The starting design is an 87-residue minibinder set against HrpB4, a bacterial type III secretion protein from Paraburkholderia.

Target sequence: MPRFATLPRPACAKVLRVTAAFARARSLRKVVSAAAHEKFARSIAPRVLCAVQRDRRGEHDDTDFGAALNVFDRADMTAAGLCLALHTIGDPNLRVLVQLRLPRTLARRAAHFTVGDMSARAARDLLDTAYTLAGGEPC

Starting design: DSELVKFIKFLKDDVLYWLKDKLSDGKIDSFTVRMKETKDKLTLTIKVKTKDKSYTFKLSADKGSSDKIKASKNKKELEKFFDDIED

A model of the two together, with the target as the first chain:
């Protein structure tokens, strides 16, 4: 059972956004525009964005999900995180049901993202990190 | 409660909220959502009526299982149902 899926819906969605942010950590460190930085800080909170930008482990490959960072909005972050989460789930029934924890428009958007060469284990590590950082926090 | 049980209970709440919204919008005519919990098993039953169709969907999970859910509809039918009603 993916741990994010056992949270209230707002917290579930936030863990997914943070997951996507960790997957793009190197790109997020390169954001110099105050407007762009504020946009991401509103999506995952300033404290969490700071933690993502400090993450220098290098174990997870940076992924762009097939989308440019400057057009990667809050809904894209949630949908991209869902794409990563689905990559970790083997049971086909569970894959469908986890998507129902979110609005159908986000689930449809998630189908348009790709995880590239990221392994299921790498995606799980990102989810676990995001859950630990954000899973019990902001309502 | 196990993680699977927590998941199904939250899913029930999400589905209830969503169906109430669709009833208010006139997208569906009626619905019921019922959950039956025994010592070994959790079953969620959802019935929805539209002008054209009635849908019945059941989920069940053994409380001893951590990762497996049984569903009365294949995943393609389930996805189509929720997509059709969303719009």
């Amino acid at each position: 059972m993916p741990r994010f899926a056992t949270l209230p819906r707002p917290a579930c969605a936030k863990v997914l956004r943070v997951t996507a942010a960790f997957a793009r950590a190197r790109s997020l460190r390169k954001v110099v525009s105050a407007a762009a930085h504020e946009k991401f800080a509103r999506s995952i909170a300033p404290r969490v964005l700071c933690a993502v930008q400090r993450d220098r482990r290098g174990e997870h490959d940076d992924t762009d999900f097939g989308a440019a960072l400057n057009v990667f909005d809050r809904a894209d972050m949630t949908a991209a995180g869902l794409c990563l989460a689905l990559h970790t789930i083997g049971d086909p029934n569970l894959r469908v049901l986890v998507q129902l924890r979110l609005p159908r428009t986000l689930a449809r958007r998630a189908a348009h993202f790709t995880v590239g060469d990221m392994s299921a284990r790498a995606a799980r590590d990102l989810l676990d990190t995001a859950y630990t950082l954000a899973g019990g926090e902001p309502c | 409660d196990s993680e699977l049980v927590k998941f199904i209970k939250f899913l029930k709440d999400d589905v209830l909220y969503w169906l109430k919204d669709k009833l208010s919008d006139g997208k569906i005519d009626s619905f019921t959502v019922r959950m039956k919990e025994t010592k070994d098993k959790l079953t969620l039953t959802i019935k929805v009526k539209t002008k054209d169709k009635s849908y019945t969907f059941k989920l069940s999970a053994d409380k001893g299982s951590s990762d497996k859910i049984k569903a009365s509809k294949n995943k393609k039918e389930l996805e189509k149902f929720f997509d059709d009603i969303e719009d």

The binder's first helix lies against the target's N-terminal segment and its helix around L97. Binder L59, on a strand, and I69, in a loop, also meet L97, while the second helix runs past the target's V96, L100 and R104. All structures and binding effects here are computed predictions, not experimental findings. Each design adds substitutions to the incumbent, the best binder so far.

Problem: Binder E79, in the second helix, rests against target V96. With E79M, would the modelled complex be more or less stable?

Solution: Much less stable. The model cannot place this binder reliably, and the starting design stays. Methionine might seem a natural partner for valine, so the contact alone does not explain the result.

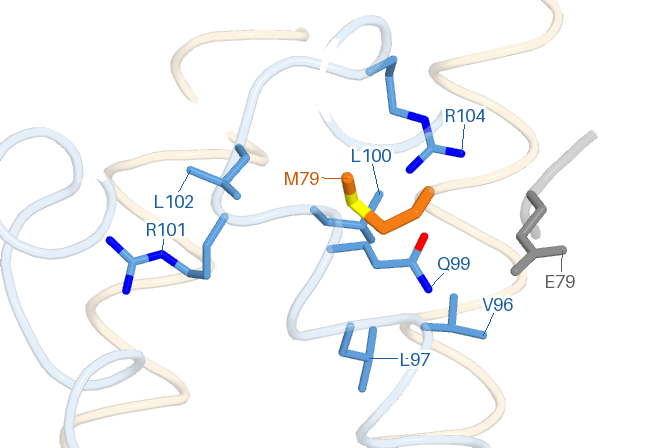
E79M overlaid on the earlier pose near target V96 and L100, with the old side chain gray, the new one orange and target residues blue. These views use one predicted model apiece and draw its polar contacts as dashes; the description keeps to bonds found in a majority of the models.

Problem: Binder L11, in the first helix, touches target L97, L100 and R101, and the terminal D87 forms a salt bridge with target R108. What happens to predicted binding in the L11Q+D87R variant?

Solution: It likely drops sharply, so neither substitution is kept. No dependable binding arrangement emerges. A polar amide among leucines and a positive charge facing arginine could both hurt, but this design cannot separate them.

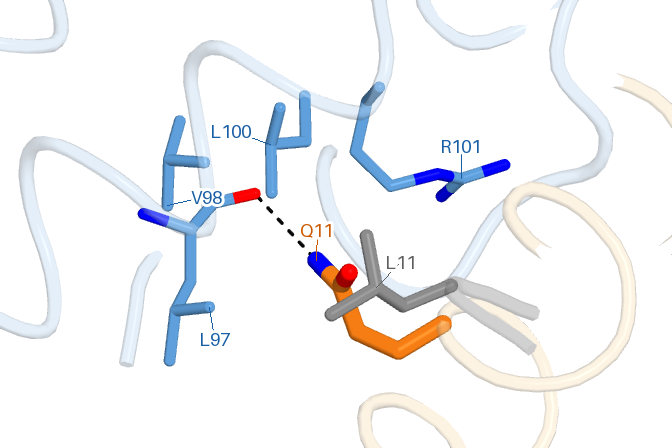
L11Q beside target L97, V98, L100 and R101.

Problem: Binder F10, in the first helix, contacts target T6, L7, P8 and R101. Is it true that F10L would leave predicted binding unaffected?

Solution: No, it would rise, and this design becomes the incumbent. L10 touches only T6. Binder E3 gains a hydrogen bond to T6 and binder A71 meets target N93, while binder L4 and K6 lose contact with M1 and T6, respectively. The smaller side chain may let the helix settle more comfortably.

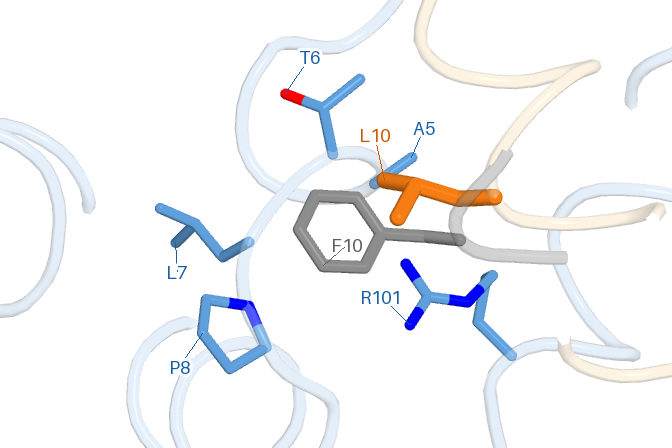
F10L beside target T6, L7, P8 and R101.

Problem: Binder I69 makes backbone hydrogen bonds with target D91 and N93 and nestles against N93, L94 and L97. If I69A were the only difference from the incumbent, would predicted binding remain the same?

Solution: No, it would decrease greatly, and I69 stays. Alanine only grazes D91, N93 and L97. Binder F7 also loses target L94, and binder L11 loses L97, suggesting that isoleucine's bulk anchors the loop and supports neighbouring hydrophobic contacts.

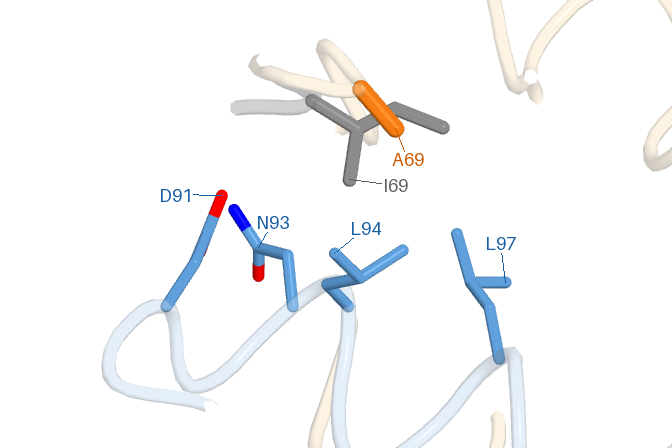
I69A beside target D91, N93, L94 and L97.

Problem: Binder D14, in the first helix, forms salt bridges with target R9 and R101. Is the binder predicted to bind better with D14S?

Solution: No, worse, so D14 remains. Serine offers a hydrogen bond to R101 but loses R9. A short, neutral side chain probably supplies too little to replace the salt bridges.

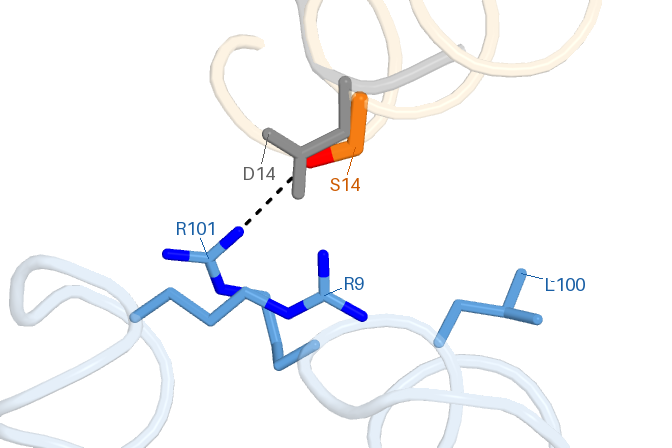
D14S beside target R9, L100 and R101.

Problem: Binder D67, in the loop with I69, only brushes target M1, D91 and L94. Should I prioritize D67K when choosing which binders to make?

Solution: No, deprioritize it; predicted binding falls. Lysine finds no lasting partner on the target. So little contact is lost that the cause is unclear, though aspartate may help shape the loop.

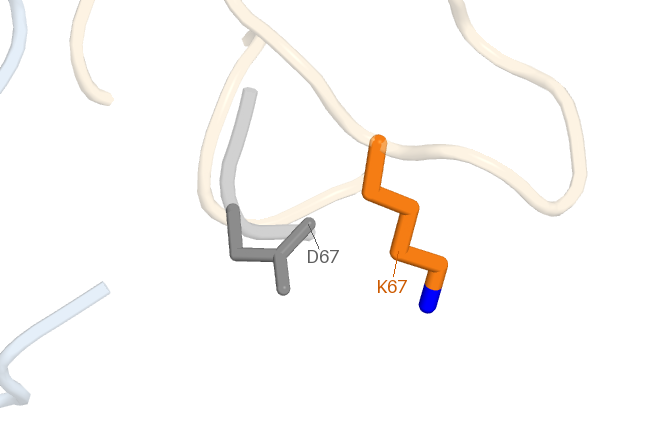
D67K with the old binder overlaid on the new pose, and no target residue near enough to draw.

Problem: In the incumbent, binder L11 lies against target L97 and L100. With L11D, would the modelled complex be more or less stable?

Solution: Far less stable, and the substitution is dropped. The model finds no convincing placement. Burying a carboxylate against leucines would strip away its water without supplying a polar partner, a likely reason for the loss.

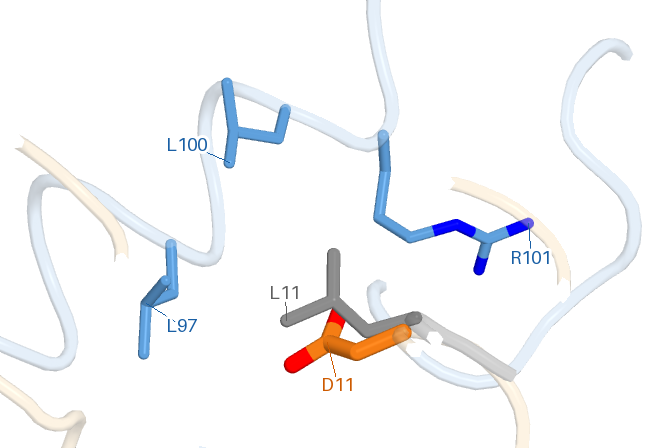
L11D overlaid on the earlier pose near target L97, L100 and R101.

Problem: Binder L11 still faces target L97 and L100. What happens to predicted binding in the L11R variant?

Solution: It likely goes down steeply, so leucine stays. Again the docking is uncertain. With both charges faring badly, as did the design containing glutamine here, the position appears to need a nonpolar side chain.

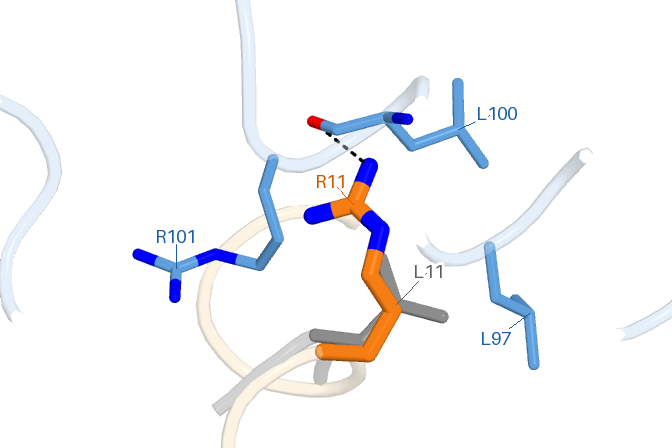
L11R beside target L97, L100 and R101.

Problem: Binder D67 lies at the fringe of target M1, D91 and L94. Is it true that D67Q would leave predicted binding unaffected?

Solution: No, it would drop, and D67 is retained. Glutamine skims D91 and L94, while binder E86 gains a hydrogen bond to the backbone of target R104. These contacts do not explain the decline. Since neutral and positive replacements both lose ground, aspartate's charge or short length may suit the loop.

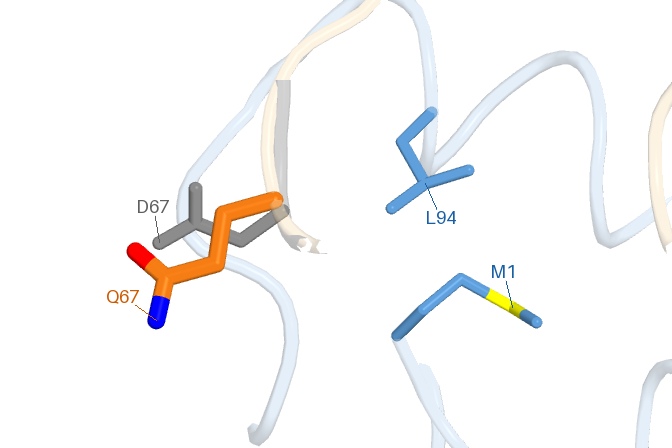
D67Q beside target M1 and L94.

Problem: Binder F7, in the first helix, sits among target M1, A5, L94, L97, V98 and R101, while binder D14 pairs with R9 and R101. If F7W+D14K were the only difference from the incumbent, would predicted binding remain the same?

Solution: No, it would decrease greatly, and both are discarded. The complex has no trustworthy arrangement. Tryptophan may overfill the pocket and lysine may repel the arginines, but their shares cannot be told apart.

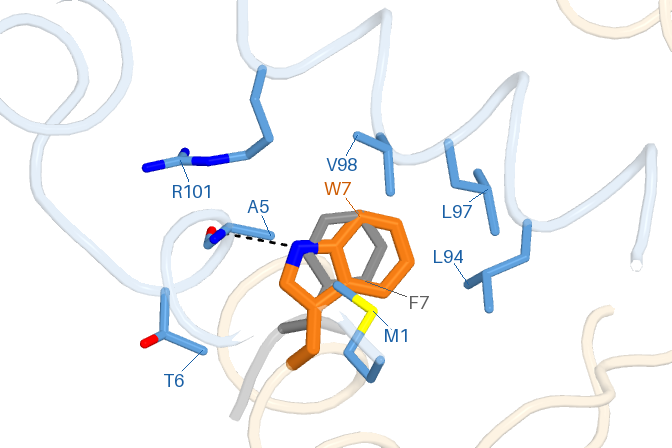
F7W among target M1, A5, L94, L97, V98 and R101.

Problem: Binder D14 bridges target R9 and R101. Is the binder predicted to bind better with D14Q?

Solution: No, about the same, so the incumbent stands. Glutamine hydrogen-bonds to R101 and the backbone of target L100, while binder I69 loses target L94. Negative charge thus seems dispensable if the side chain, unlike serine, reaches far enough to find another partner.

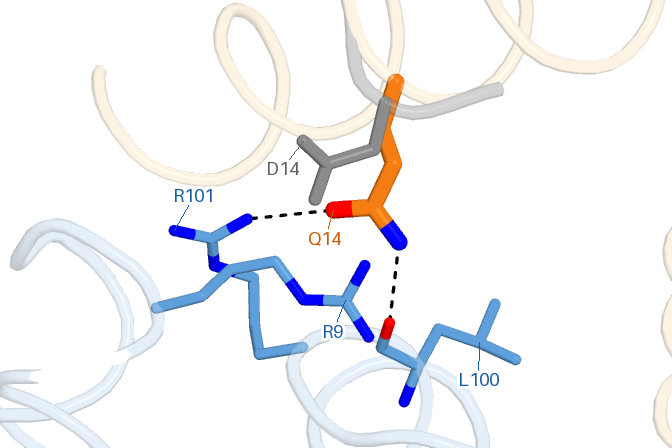
D14Q beside target R9, L100 and R101.

Problem: Binder I69 links the loop to target D91, N93, L94 and L97. Should I prioritize I69G?

Solution: No, deprioritize it; predicted binding falls a long way. The model cannot settle on a placement. Glycine removes the hydrophobic side chain and probably loosens the loop as well.

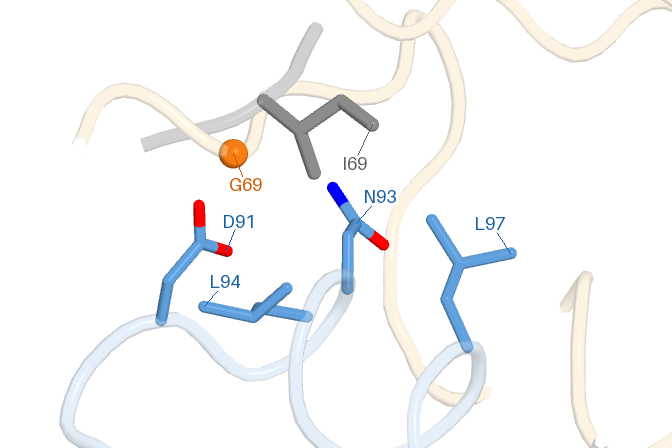
I69G beside target D91, N93, L94 and L97.

Problem: Binder K68 grazes target D91, and neighbouring I69 holds D91, N93, L94 and L97. With K68Q+I69N, would the modelled complex be more or less stable?

Solution: Much less stable; neither is carried forward. Q68 has no persistent contact and N69 only brushes D91. Binder L11 loses target L100, and binder S66 loses its backbone hydrogen bond with target M1. Losing isoleucine fits the earlier results, although K68Q may contribute.

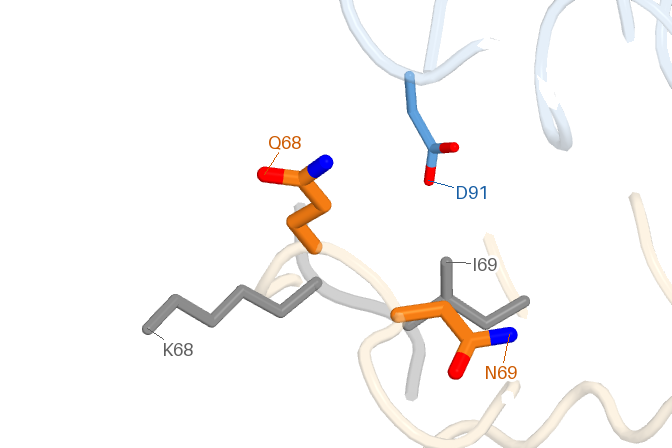
K68Q+I69N near target D91, with the old binder overlaid on the new pose.

Problem: In the first helix, binder E3 hydrogen-bonds to target T6, while binder D25 has no regular target contact. What happens to predicted binding in the E3Q+D25K variant?

Solution: It likely goes up, making this the incumbent, with F10L retained. Q3 rests on target M1, binder K6 regains T6, and K25 still makes no steady contact. The gain could reflect a better fit at the N-terminus or altered charge within the binder; neither substitution can be credited alone.

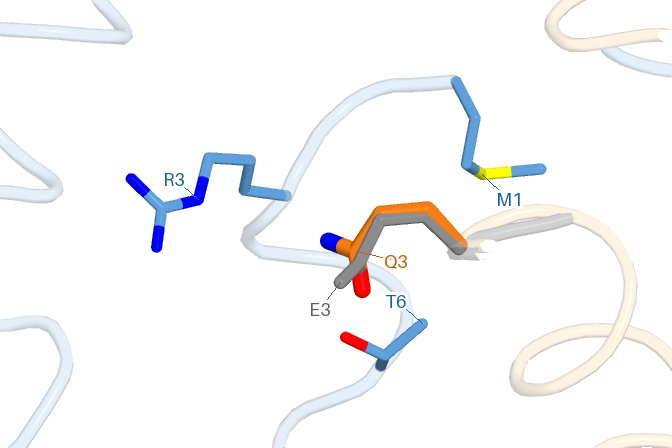
E3Q beside target M1, R3 and T6.

Problem: In the new incumbent, binder I69 keeps its backbone hydrogen bonds with target D91 and N93 and touches L94 and L97. Is it true that I69G would now leave predicted binding unaffected?

Solution: No, it would drop sharply, and I69 stays. Glycine merely skims D91. Binder K73 and K75 gain backbone hydrogen bonds with N93 and binder Q3 reaches target R3, but binder F7 loses L94 and binder S66 loses its bond with M1. The new contacts apparently cannot replace the hydrophobic anchor.

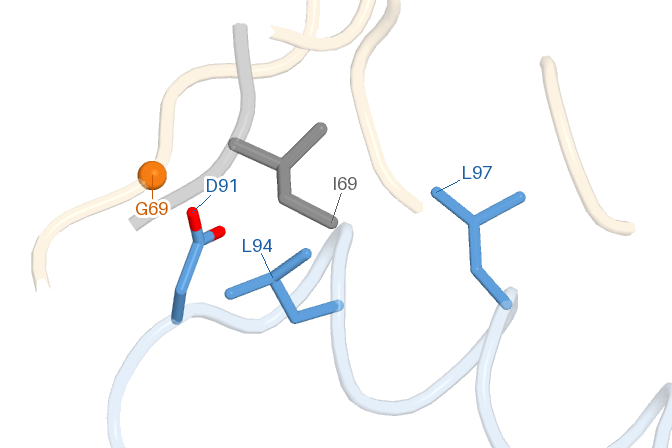
I69G beside target D91, L94 and L97.

Problem: Binder L10 touches target T6, and binder I69 engages D91, N93, L94 and L97. If L10Q+I69K were the only difference from the incumbent, would predicted binding remain the same?

Solution: No, it would decrease greatly, and the pair is set aside. Q10 touches target T6 and L7, but K69 has no stable partner. Despite gains by binder Q3, L78 and F82, binder F7 loses target L94 and V98, and binder L11 loses L97. I69K is the likelier cause, though it is not tested alone.

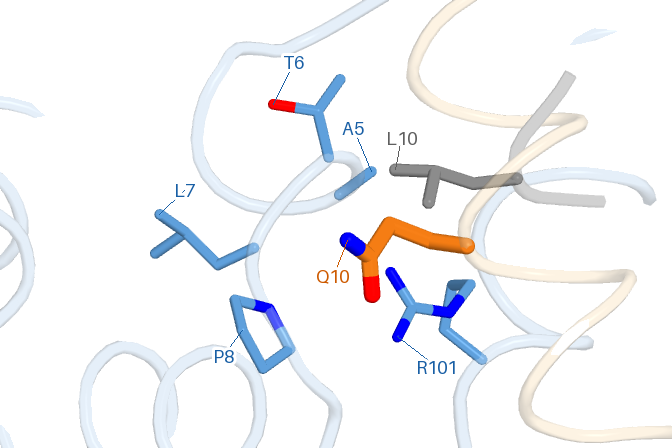
L10Q beside target T6, L7, P8 and R101.

Problem: Binder E86, at the end of the second helix, leans on target R104. Is the binder predicted to bind better with E86S?

Solution: Yes, better, and this design becomes the incumbent. Serine hardly reaches R104, but binder L78 gains target N93 and L97, and binder F82 gains L97, while binder L11 loses L100. A smaller residue may let the second helix sit closer to the hydrophobic patch.

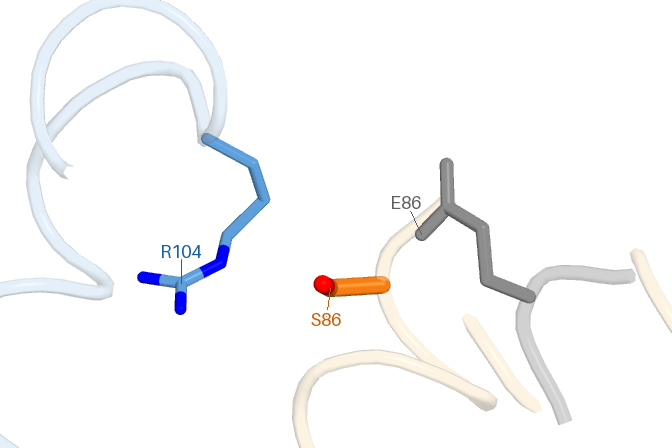
E86S near target R104, with the old binder overlaid on the new pose.

Problem: Binder Q3 now touches target M1 and R3 and hydrogen-bonds to T6. Should I prioritize Q3G?

Solution: No particular reason; predicted binding is essentially unchanged, so Q3 stays. Glycine retains only faint contact with M1 and T6, suggesting that this side chain contributes little.

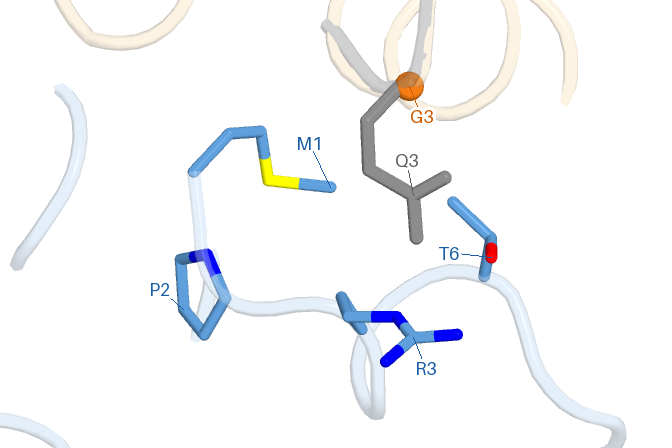
Q3G beside target M1, P2, R3 and T6.

The best design overall carries E3Q+F10L+D25K+E86S. It is predicted to bind far better than the start, with a confidently modelled interface.

Final design: DSQLVKFIKLLKDDVLYWLKDKLSKGKIDSFTVRMKETKDKLTLTIKVKTKDKSYTFKLSADKGSSDKIKASKNKKELEKFFDDISD

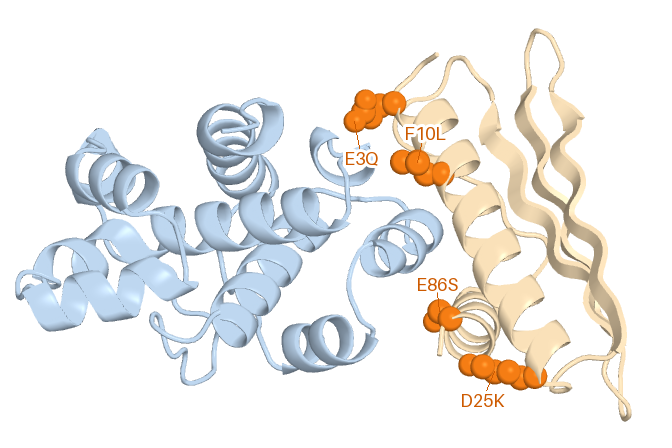
The final complex, with the target pale blue, the binder pale orange and the side chains changed by E3Q+F10L+D25K+E86S as orange spheres.

The predictions favor a binder that covers the target's hydrophobic patch of L94, V96, L97, V98 and L100. Binder F7, L11 and I69 carry this contact, supported by L59, L78 and F82. Keep leucine at 11 and isoleucine at 69, whose loop also hydrogen-bonds with target D91 and N93. Avoid charges at 11 and tiny or polar residues at 69. Phenylalanine is the safer choice at 7, although tryptophan is never tested alone.

Around the patch, the predictions favor polar partners for the target's arginines: aspartate or glutamine rather than serine at binder position 14, facing R101, and the existing D83 facing R104. Binder D67 and E79 are worth keeping despite their modest contacts. At the edges, smaller residues are favored in leucine at 10 and serine at 86, while position 3 tolerates even the loss of its side chain.